# A nanobody against a DUF4325 domain: reading an interface edit by edit

Our target was a DUF4325 domain-containing protein from Bacteria candidate phyla, and the binder was a nanobody of 121 residues. Every structure and every outcome here was computed: the effects on binding were predicted by scoring interfaces that a model had generated, and nothing was measured. Residues are numbered sequentially along each chain, not by an antibody scheme.

Target sequence: MKTIKLIHFGKNLVSRPIAKQVFLAAEVNKFEVMFDCKGVEFMSSSFADELFAKGKDRFGKKFKITNLNNQPLLVEIIKQSFITRDKFTVV

Starting nanobody: QVQLVESGGGLVQAGGSLRLSCTASGYSGIFDTMAWYRQAPGKERELVAAIFDNGRAIYADSVKGRFTISRDNTKNTVSLQMDSLKPEDTAVYYCNADGYDGRTDREYTFWGQGTQVTVSS

Here is the predicted structure of the unmutated complex.
């Protein structure tokens, strides 16, 4: 399983375009990847939605997210992205 | 109305080369990402390569070292140079482009009609 180190995309992960770059790196591996959060200081809800929520929606539980020790804000943002997406309907 | 038009597909022998091109019209700006996907009969569409507005590219493992993606932002064109082609590269290749408007937090995704690539043994 390939590891994608999110710190390579920045310490403050806030934009959908950057999330899309990470998404495409995961997509070339069919989302059979491990997202490593070591060194990441902040993540926006928009980033988490674009990467993790859309990734789960399209590929299911193929990916893992690691190195969230002592990162309770990141954990909460990621959890909320899954909850929000479950209620989202595009018209 | 944004239109993506692919060209450059065709029939080629294994080991040969093709260059795909895709030009977008009707988009006022630079796409954040442009990409090539492919779909073989009976299979799901898969990402082959993508290129970002800063020129950084990513590739599926199956094409690394053989395919090269490039873009020309002044023409809104993305190209895929395909070398050392194999029969398993046979598929319809689709151009894809994503834009983002940060003012409205809106994403825009566009697809071409596809171009057939057939690699004979």
């Amino acid at each position: 399983m390939k590891t994608i180190k999110l710190i390579h995309f920045g310490k403050n992960l806030v934009s959908r375009p950057i999330a899309k770059q990470v998404f495409l790196a995961a997509e070339v591996n069919k989302f059979e990847v491990m997202f490593d959060c070591k060194g990441v200081e902040f993540m926006s809800s928009s980033f988490a939605d674009e990467l993790f929520a859309k990734g789960k929606d399209r590929f299911g539980k193929k990916f893992k997210i690691t190195n969230l020790n002592n990162q309770p804000l990141l954990v909460e943002i990621i959890k909320q992205s899954f909850i929000t997406r479950d209620k989202f309907t595009v018209v | 109305q944004v239109q993506l038009v692919e060209s450059g597909g065709g029939l080629v022998q294994a080991g040969g080369s093709l260059r795909l091109s895709c030009t977008a019209s009707g988009y006022s700006g630079i796409f954040d990402t442009m990409a090539w996907y492919r779909q073989a009969p009976g299979k799901e569409r898969e990402l082959v390569a993508a290129i970002f507005d800063n020129g950084r590219a990513i590739y599926a493992d199956s094409v690394k070292g053989r395919f090269t993606i490039s873009r020309d932002n002044t023409k809104n064109t993305v190209s895929l140079q395909m070398d050392s082609l194999k029969p398993e590269d046979t598929a319809v290749y689709y151009c894809n482009a994503d834009g983002y408007d940060g003012r409205t937090d809106r994403e825009y995704t566009f697809w071409g009609q596809g171009t057939q690539v057939t690699v004979s043994s």

The starting design sat mainly on helical surface of the target. Its CDR3 did much of the polar work: Asp98 formed a salt bridge with the target's Lys20, Asp105 formed one with Arg16, and Glu107 formed one with Lys54 while lying uncomfortably near Glu50, which is also negative. Tyr100, also in CDR3, rested on the target's Arg16 and Pro17.

Beside this charged patch was a greasier one. Thr33 in CDR1 and Ile58 in CDR2 both touched the target's Leu24, and Phe52 in CDR2 lay against Gln21. The framework helped too: Leu47 met Leu24, Glu27 and Val28, Tyr37 hydrogen-bonded to Glu27, and Glu46 paired with Lys30.

This design was the first template. Each mutant was compared with the template of the moment, and replaced it only if its predicted affinity rose.

## Mutant 1: I58F/T104Y/E107W

Three edits came together. In CDR2, Ile58 had touched the target's Leu24. In CDR3, Thr104 had no steady target contact, while Glu107 had its salt bridge with Lys54, contact with Arg16 and the awkward closeness to Glu50.

Predicted affinity rose, and all three edits passed into the template. Phe58 now reached the target's Phe9, Ala25 and Val28. Trp107 covered Arg16, Pro17, Lys20 and Glu50, and hydrogen-bonded to Glu50. Tyr104 still had no steady contact, and the binder's Arg56 newly lay against Phe9. The larger aromatic surfaces probably helped, but this mutant alone could not divide the credit.

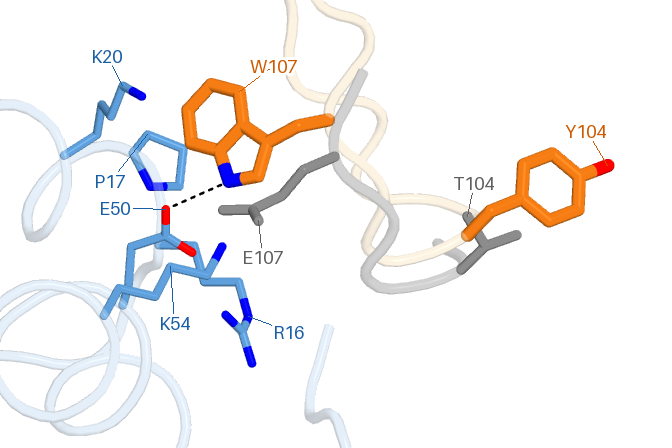
Close-up of E107W and T104Y, with the old side chains gray, the new ones orange and the target's Arg16, Pro17, Lys20, Glu50 and Lys54 blue. Dashes in these pictures mark polar contacts in a single prediction; the text counts only contacts that most of the models share.

## Mutant 2: Y100S

Tyr100 in CDR3 rested on the target's Arg16 and Pro17. The edit swapped its aromatic ring for a small, polar serine.

Predicted affinity fell steeply, and the template kept Tyr100. The model gave no reliable placement for the mutant, so Ser100 had no new contacts to report. A likely reason is that serine is too small to replace the surface the ring had offered to Arg16 and Pro17.

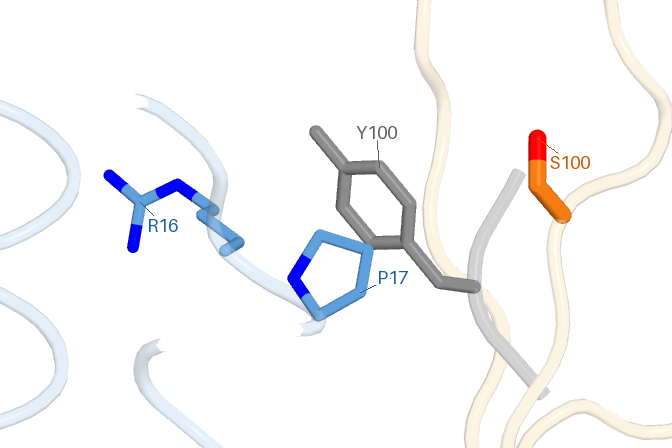
Close-up of Y100S near the target's Arg16 and Pro17.

## Mutant 3: D105M

Asp105, further along CDR3, was in contact with the target's Arg16 and formed a salt bridge with it. Methionine is longer and greasier, and has no charge.

With this edit, predicted affinity fell by a large margin, so Asp105 stayed. Again the modelled interface was too uncertain to read contacts from. The simplest inference is the loss of charge: methionine cannot form a salt bridge with an arginine.

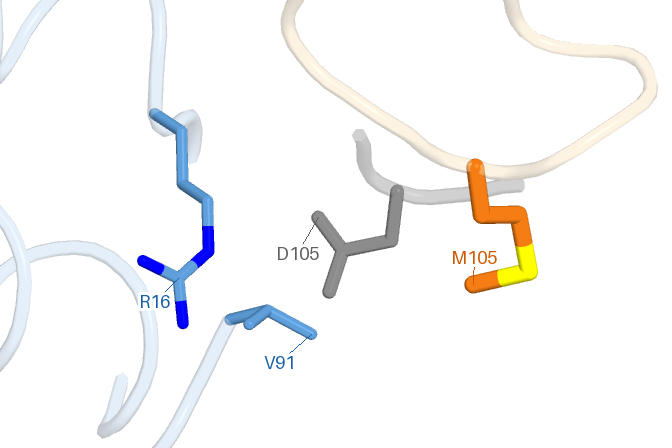
Close-up of D105M, the mutant laid onto the earlier design's pose, with the target's Arg16 and Val91.

## Mutant 4: Y100A

Back to Tyr100 and its contact with the target's Arg16 and Pro17. Alanine removed nearly the whole side chain without adding polarity or charge.

The result was another large fall in predicted affinity, and the template was unchanged. No dependable pose emerged for Ala100. Since serine and alanine differ in polarity but are both small, the missing aromatic bulk seems the likelier common cause.

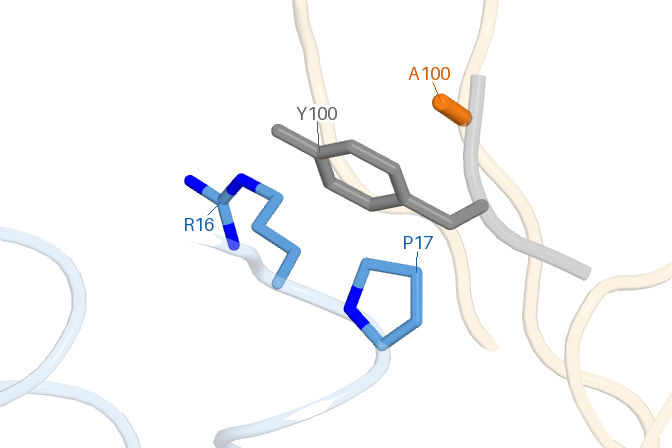
Close-up of Y100A near the target's Arg16 and Pro17.

## Mutant 5: F52N/Y59M/Y100W

This mutant carried two edits in CDR2 and one in CDR3. In the template, Phe52 lay against the target's Gln21 and Leu24, Tyr59 only brushed Val28, and Tyr100 held its place on Arg16 and Pro17. Asparagine brought polarity to position 52, methionine removed a ring at 59, and tryptophan enlarged the ring at 100.

Predicted affinity fell sharply, and none of the three edits was kept. The model could not place this interface with confidence either. Polar Asn52 may have suited Leu24 poorly, but with three edits made at once, the blame cannot be assigned.

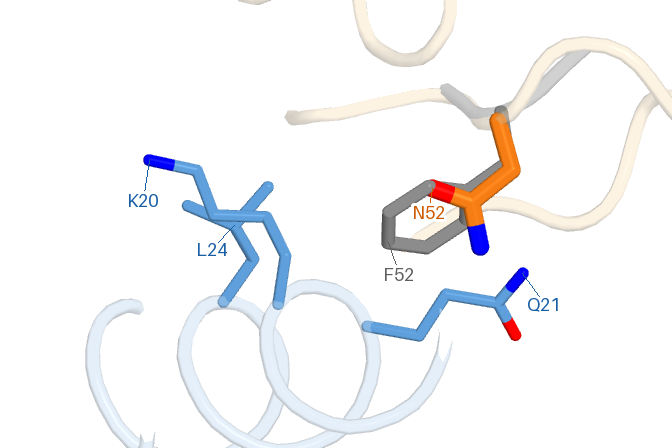
Close-up of F52N, the mutant laid onto the earlier design's pose, with the target's Lys20, Gln21 and Leu24.

## Mutant 6: G99R

Gly99 sits in CDR3 between Asp98 and Tyr100, two residues that did touch the target. Gly99 itself had no steady contact. The edit put a long, positively charged side chain there.

Predicted affinity rose, and Arg99 joined the template. Yet Arg99 made no steady contact with the target either, so the contacts do not explain the gain.

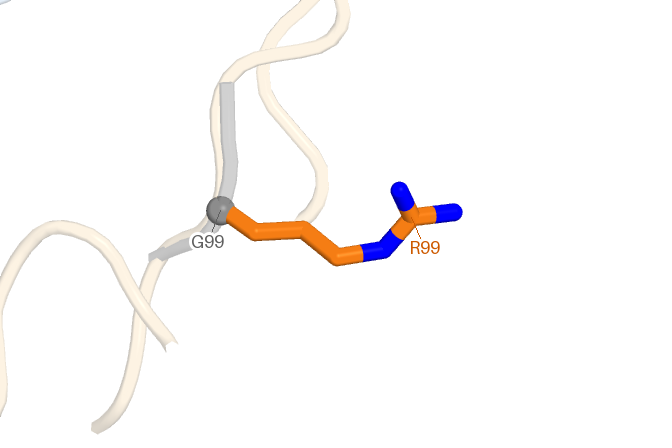
Close-up of G99R, where no target residue is close enough to be drawn.

## Mutant 7: Y59L

Tyr59, near the end of CDR2, made only a faint contact with the target's Val28. Leucine kept the position hydrophobic but removed the ring and its hydroxyl.

Predicted affinity held about level, and the template kept Tyr59. Leu59 grazed Val28 just as lightly as the tyrosine had. A side chain at the margin of the interface probably has little to lose or gain.

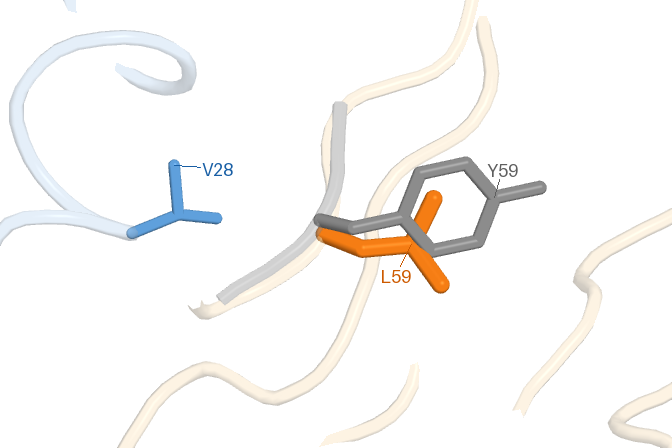
Close-up of Y59L near the target's Val28.

## Mutant 8: W107E

This edit returned one position to its starting residue. Trp107 in CDR3 covered the target's Arg16, Pro17, Lys20 and Glu50, with a hydrogen bond to Glu50. Glutamate is smaller and negatively charged.

Predicted affinity fell heavily, and Trp107 stayed. No trustworthy contacts could be read for Glu107. The mutant was informative all the same: in this template, tryptophan was strongly preferred over glutamate, plausibly because it offers a broad surface and brings no negative charge towards Glu50.

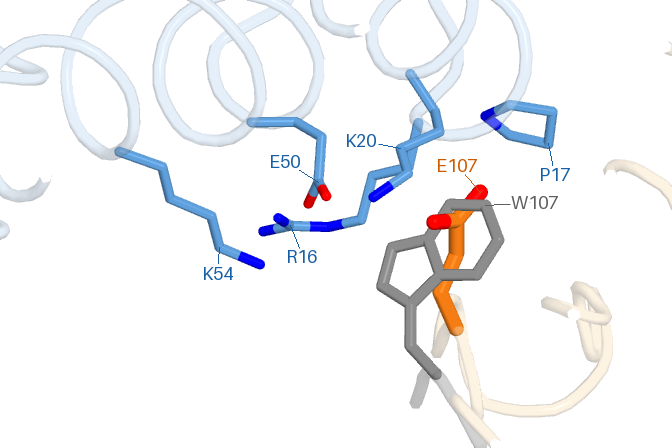
Close-up of W107E near the target's Arg16, Pro17, Lys20, Glu50 and Lys54.

## Mutant 9: R56M/F58I/W107E

The same edit at 107 now came with two in CDR2. Arg56 lay against the target's Phe9, Phe58 touched Phe9, Ala25 and Val28, and Trp107 held the contacts just described.

Predicted affinity fell, though less severely than with W107E alone, and the template stood. This time the contacts could be read. Met56 only skimmed Phe9 and Gln21, while Ile58 met Leu24, Ala25 and Val28. Glu107 formed a salt bridge with Lys20 but sat close to the like-charged Glu50. The binder's Ala50 and Phe52 also lost their contacts with Leu24. One new salt bridge apparently did not make up for the lost surface, though the three effects cannot be separated.

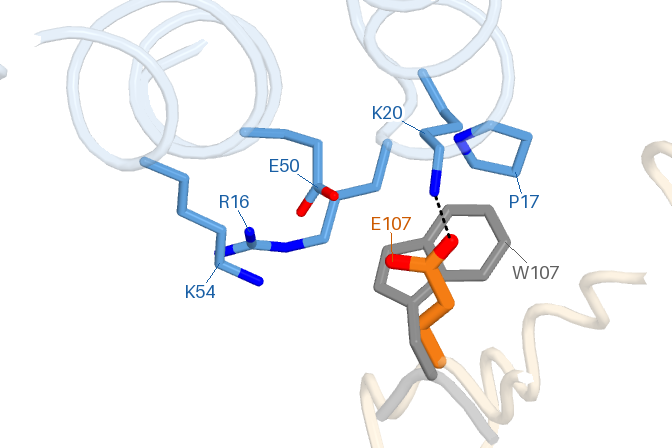
Close-up of W107E in the triple mutant, with the target's Arg16, Pro17, Lys20, Glu50 and Lys54.

## Mutant 10: Y59W

Position 59 again, where Tyr59 barely met the target's Val28. This edit went the other way in size, to the largest aromatic side chain.

Predicted affinity was essentially unchanged, and the tyrosine remained. Trp59 touched Val28 no more firmly than before. With leucine and tryptophan both neutral, the likely reading is that this spot is too peripheral for side-chain size to matter much.

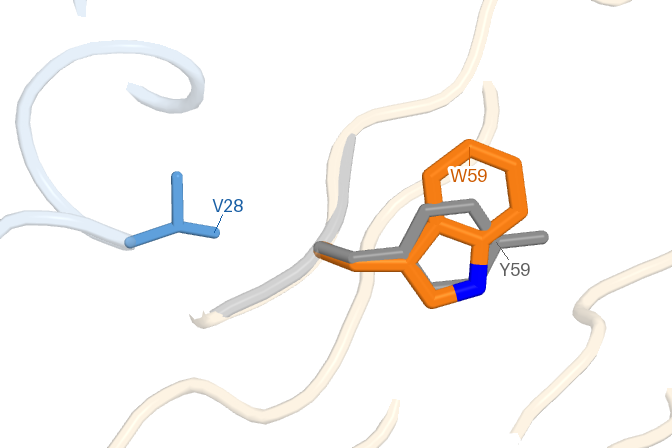
Close-up of Y59W near the target's Val28.

## Mutant 11: Y100K

Tyr100 still rested on the target's Arg16 and Pro17. Lysine has length, but it replaces the ring with a flexible chain ending in a positive charge.

Predicted affinity dropped a long way, and the edit was not carried forward. The model found no settled interface for Lys100. Besides lacking the ring, lysine would bring a positive charge towards Arg16, which probably made it a poor partner.

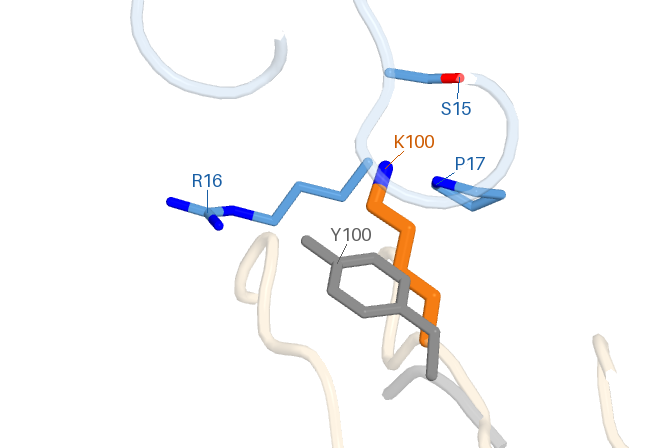
Close-up of Y100K near the target's Ser15, Arg16 and Pro17.

## Mutant 12: F52L/R56S/D98S

Three contact residues changed together. Phe52 in CDR2 lay on the target's Gln21 and Leu24, Arg56 in CDR2 lay on Phe9, and Asp98 in CDR3 had its salt bridge with Lys20.

Predicted affinity fell far below the template's, which kept all three original residues. No new contacts could be read with confidence. Serine at 98 cannot form a salt bridge with Lys20, which may have contributed, but the mutant does not show how much each edit cost.

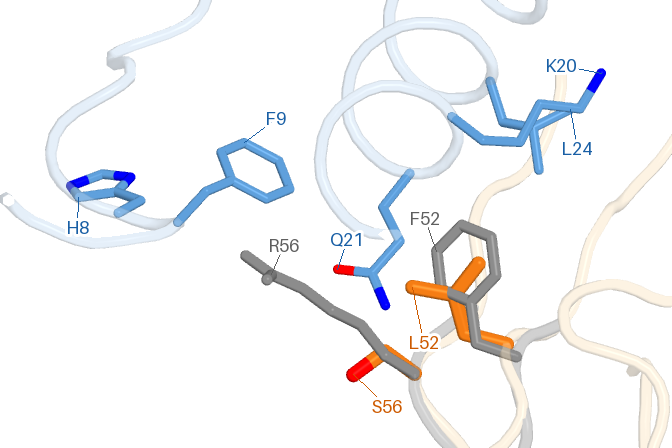
Close-up of F52L and R56S near the target's His8, Phe9, Lys20, Gln21 and Leu24.

## Mutant 13: F58M

Phe58 in CDR2 touched the target's Phe9, Ala25 and Val28. Methionine is also hydrophobic, but flexible and without a ring.

Predicted affinity stayed about where it was, so the template kept Phe58. Met58 lay against Leu24 and Ala25 instead. The helix surface here is largely nonpolar, so another hydrophobic side chain of moderate size could plausibly serve as well.

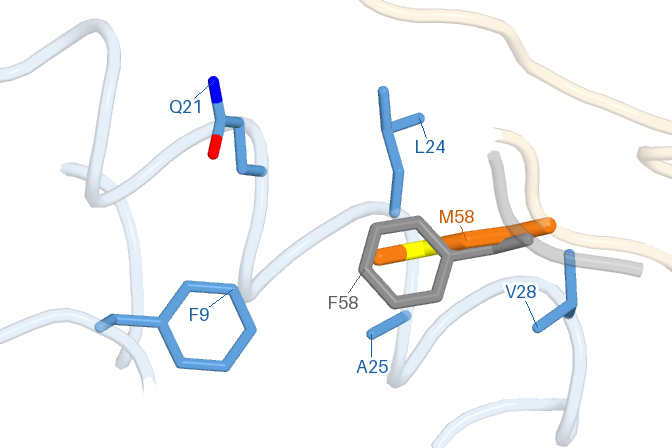
Close-up of F58M near the target's Phe9, Gln21, Leu24, Ala25 and Val28.

## Mutant 14: F58W

The same position, now with a bigger ring. Phe58 started from the same contacts with the target's Phe9, Ala25 and Val28.

Predicted affinity fell drastically, and Phe58 stayed. The binder shifted on the target. Trp58 ended up against Glu41, Phe42 and Leu73, with its side chain hydrogen-bonded to the backbone of Glu41. Meanwhile the binder's Tyr37 lost its contact with Glu27, and Arg56 lost Phe9. Tryptophan was probably too large for the original site.

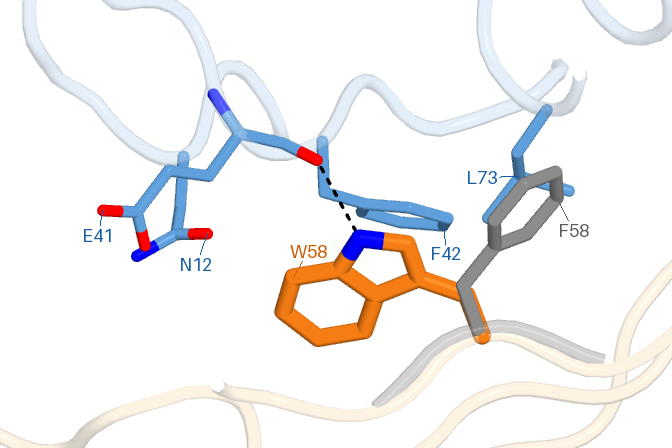
Close-up of F58W, the old binder laid onto the new pose, with the target's Asn12, Glu41, Phe42 and Leu73.

## Mutant 15: Y100M

Once more to Tyr100 on the target's Arg16 and Pro17. Methionine kept hydrophobic bulk but gave up the aromatic ring.

Predicted affinity fell, less drastically than with serine, alanine or lysine, and the template kept its tyrosine. Met100 still touched both Arg16 and Pro17. Around it, Phe52 gained Lys20, Arg56 gained a hydrogen bond to Gln21, and Asp105 gained one to Ser46. In exchange, Leu47 lost Leu24, Phe58 lost Phe9 and Trp107 lost Arg16. Bulk seems to have rescued part of the role, with the ring supplying the rest.

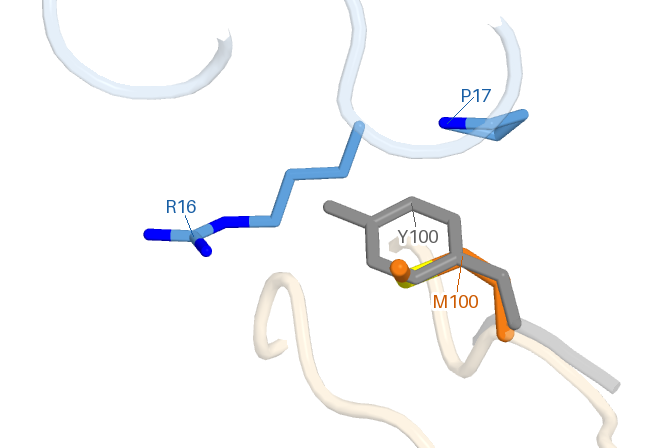
Close-up of Y100M near the target's Arg16 and Pro17.

## Mutant 16: T33S

Thr33 in CDR1 rested on the target's Leu24. Serine kept the hydroxyl and dropped a methyl group, a very small edit.

Predicted affinity rose, and Ser33 entered the template. Ser33 itself made only slight contact with Lys20 and Leu24. The larger changes were next door: Phe52 moved onto Pro17 and Lys20 and gave up Leu24, Arg56 gained a hydrogen bond to Gln21, and Leu47 lost Leu24. The smaller side chain may have given its neighbors room to resettle, but that is only an inference.

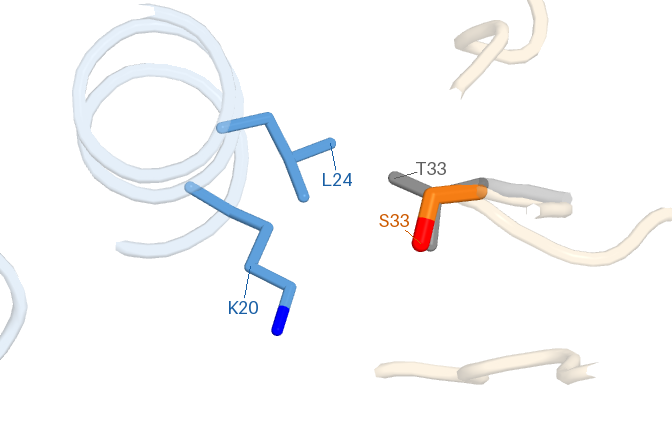
Close-up of T33S near the target's Lys20 and Leu24.

## Where the design ended, and what this target wants

The last template was the best design overall, with a predicted affinity far above the start's. It carried T33S, I58F, G99R, T104Y and E107W.

Final nanobody: QVQLVESGGGLVQAGGSLRLSCTASGYSGIFDSMAWYRQAPGKERELVAAIFDNGRAFYADSVKGRFTISRDNTKNTVSLQMDSLKPEDTAVYYCNADRYDGRYDRWYTFWGQGTQVTVSS

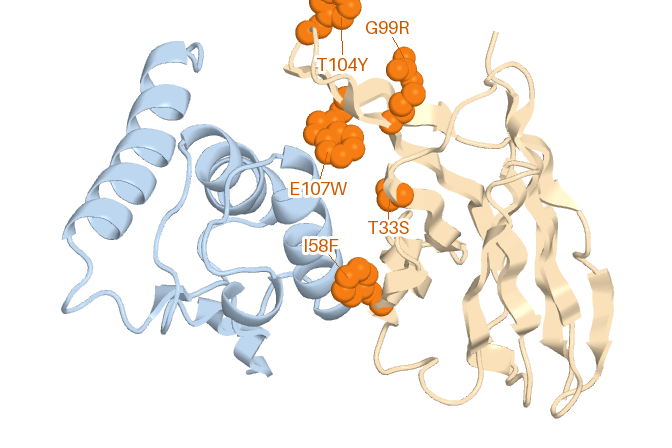
The whole final complex, with the target pale blue, the binder pale orange and the side chains that differ from the start shown as orange spheres.

The predictions favor a binder that joins aromatic surface to well-placed negative charge. At position 100, keep tyrosine over the target's Arg16 and Pro17: small residues and lysine cost a great deal, and methionine cost less. Tryptophan there was tried only alongside other edits, so its own effect remains open.

At 107, tryptophan is favored across Arg16, Pro17, Lys20 and Glu50. Avoid glutamate in this template, where it faces Glu50. At 105, keep the aspartate that pairs with Arg16, since methionine was heavily penalized. Asp98 makes a similar pairing with Lys20 and looks worth keeping, but it was never tested alone.

At 58, choose a hydrophobic side chain of moderate size for the surface around Leu24, Ala25 and Val28. Phenylalanine and methionine scored alike, while tryptophan displaced the binder. Phe52 and Arg56 sit well beside this patch, though the evidence for them comes only from combined edits. At 33, serine was preferred to threonine.

Position 59 accepted leucine or tryptophan with little effect, so it is a poor place to look for gains. Arg99 is favored for reasons the contacts do not reveal, and Tyr104 arrived with other edits and touched nothing steadily. Tyr37, Glu46 and Leu47 kept contacts with the target's helix and the loop at Lys30, but were never edited, so their importance is still an expectation.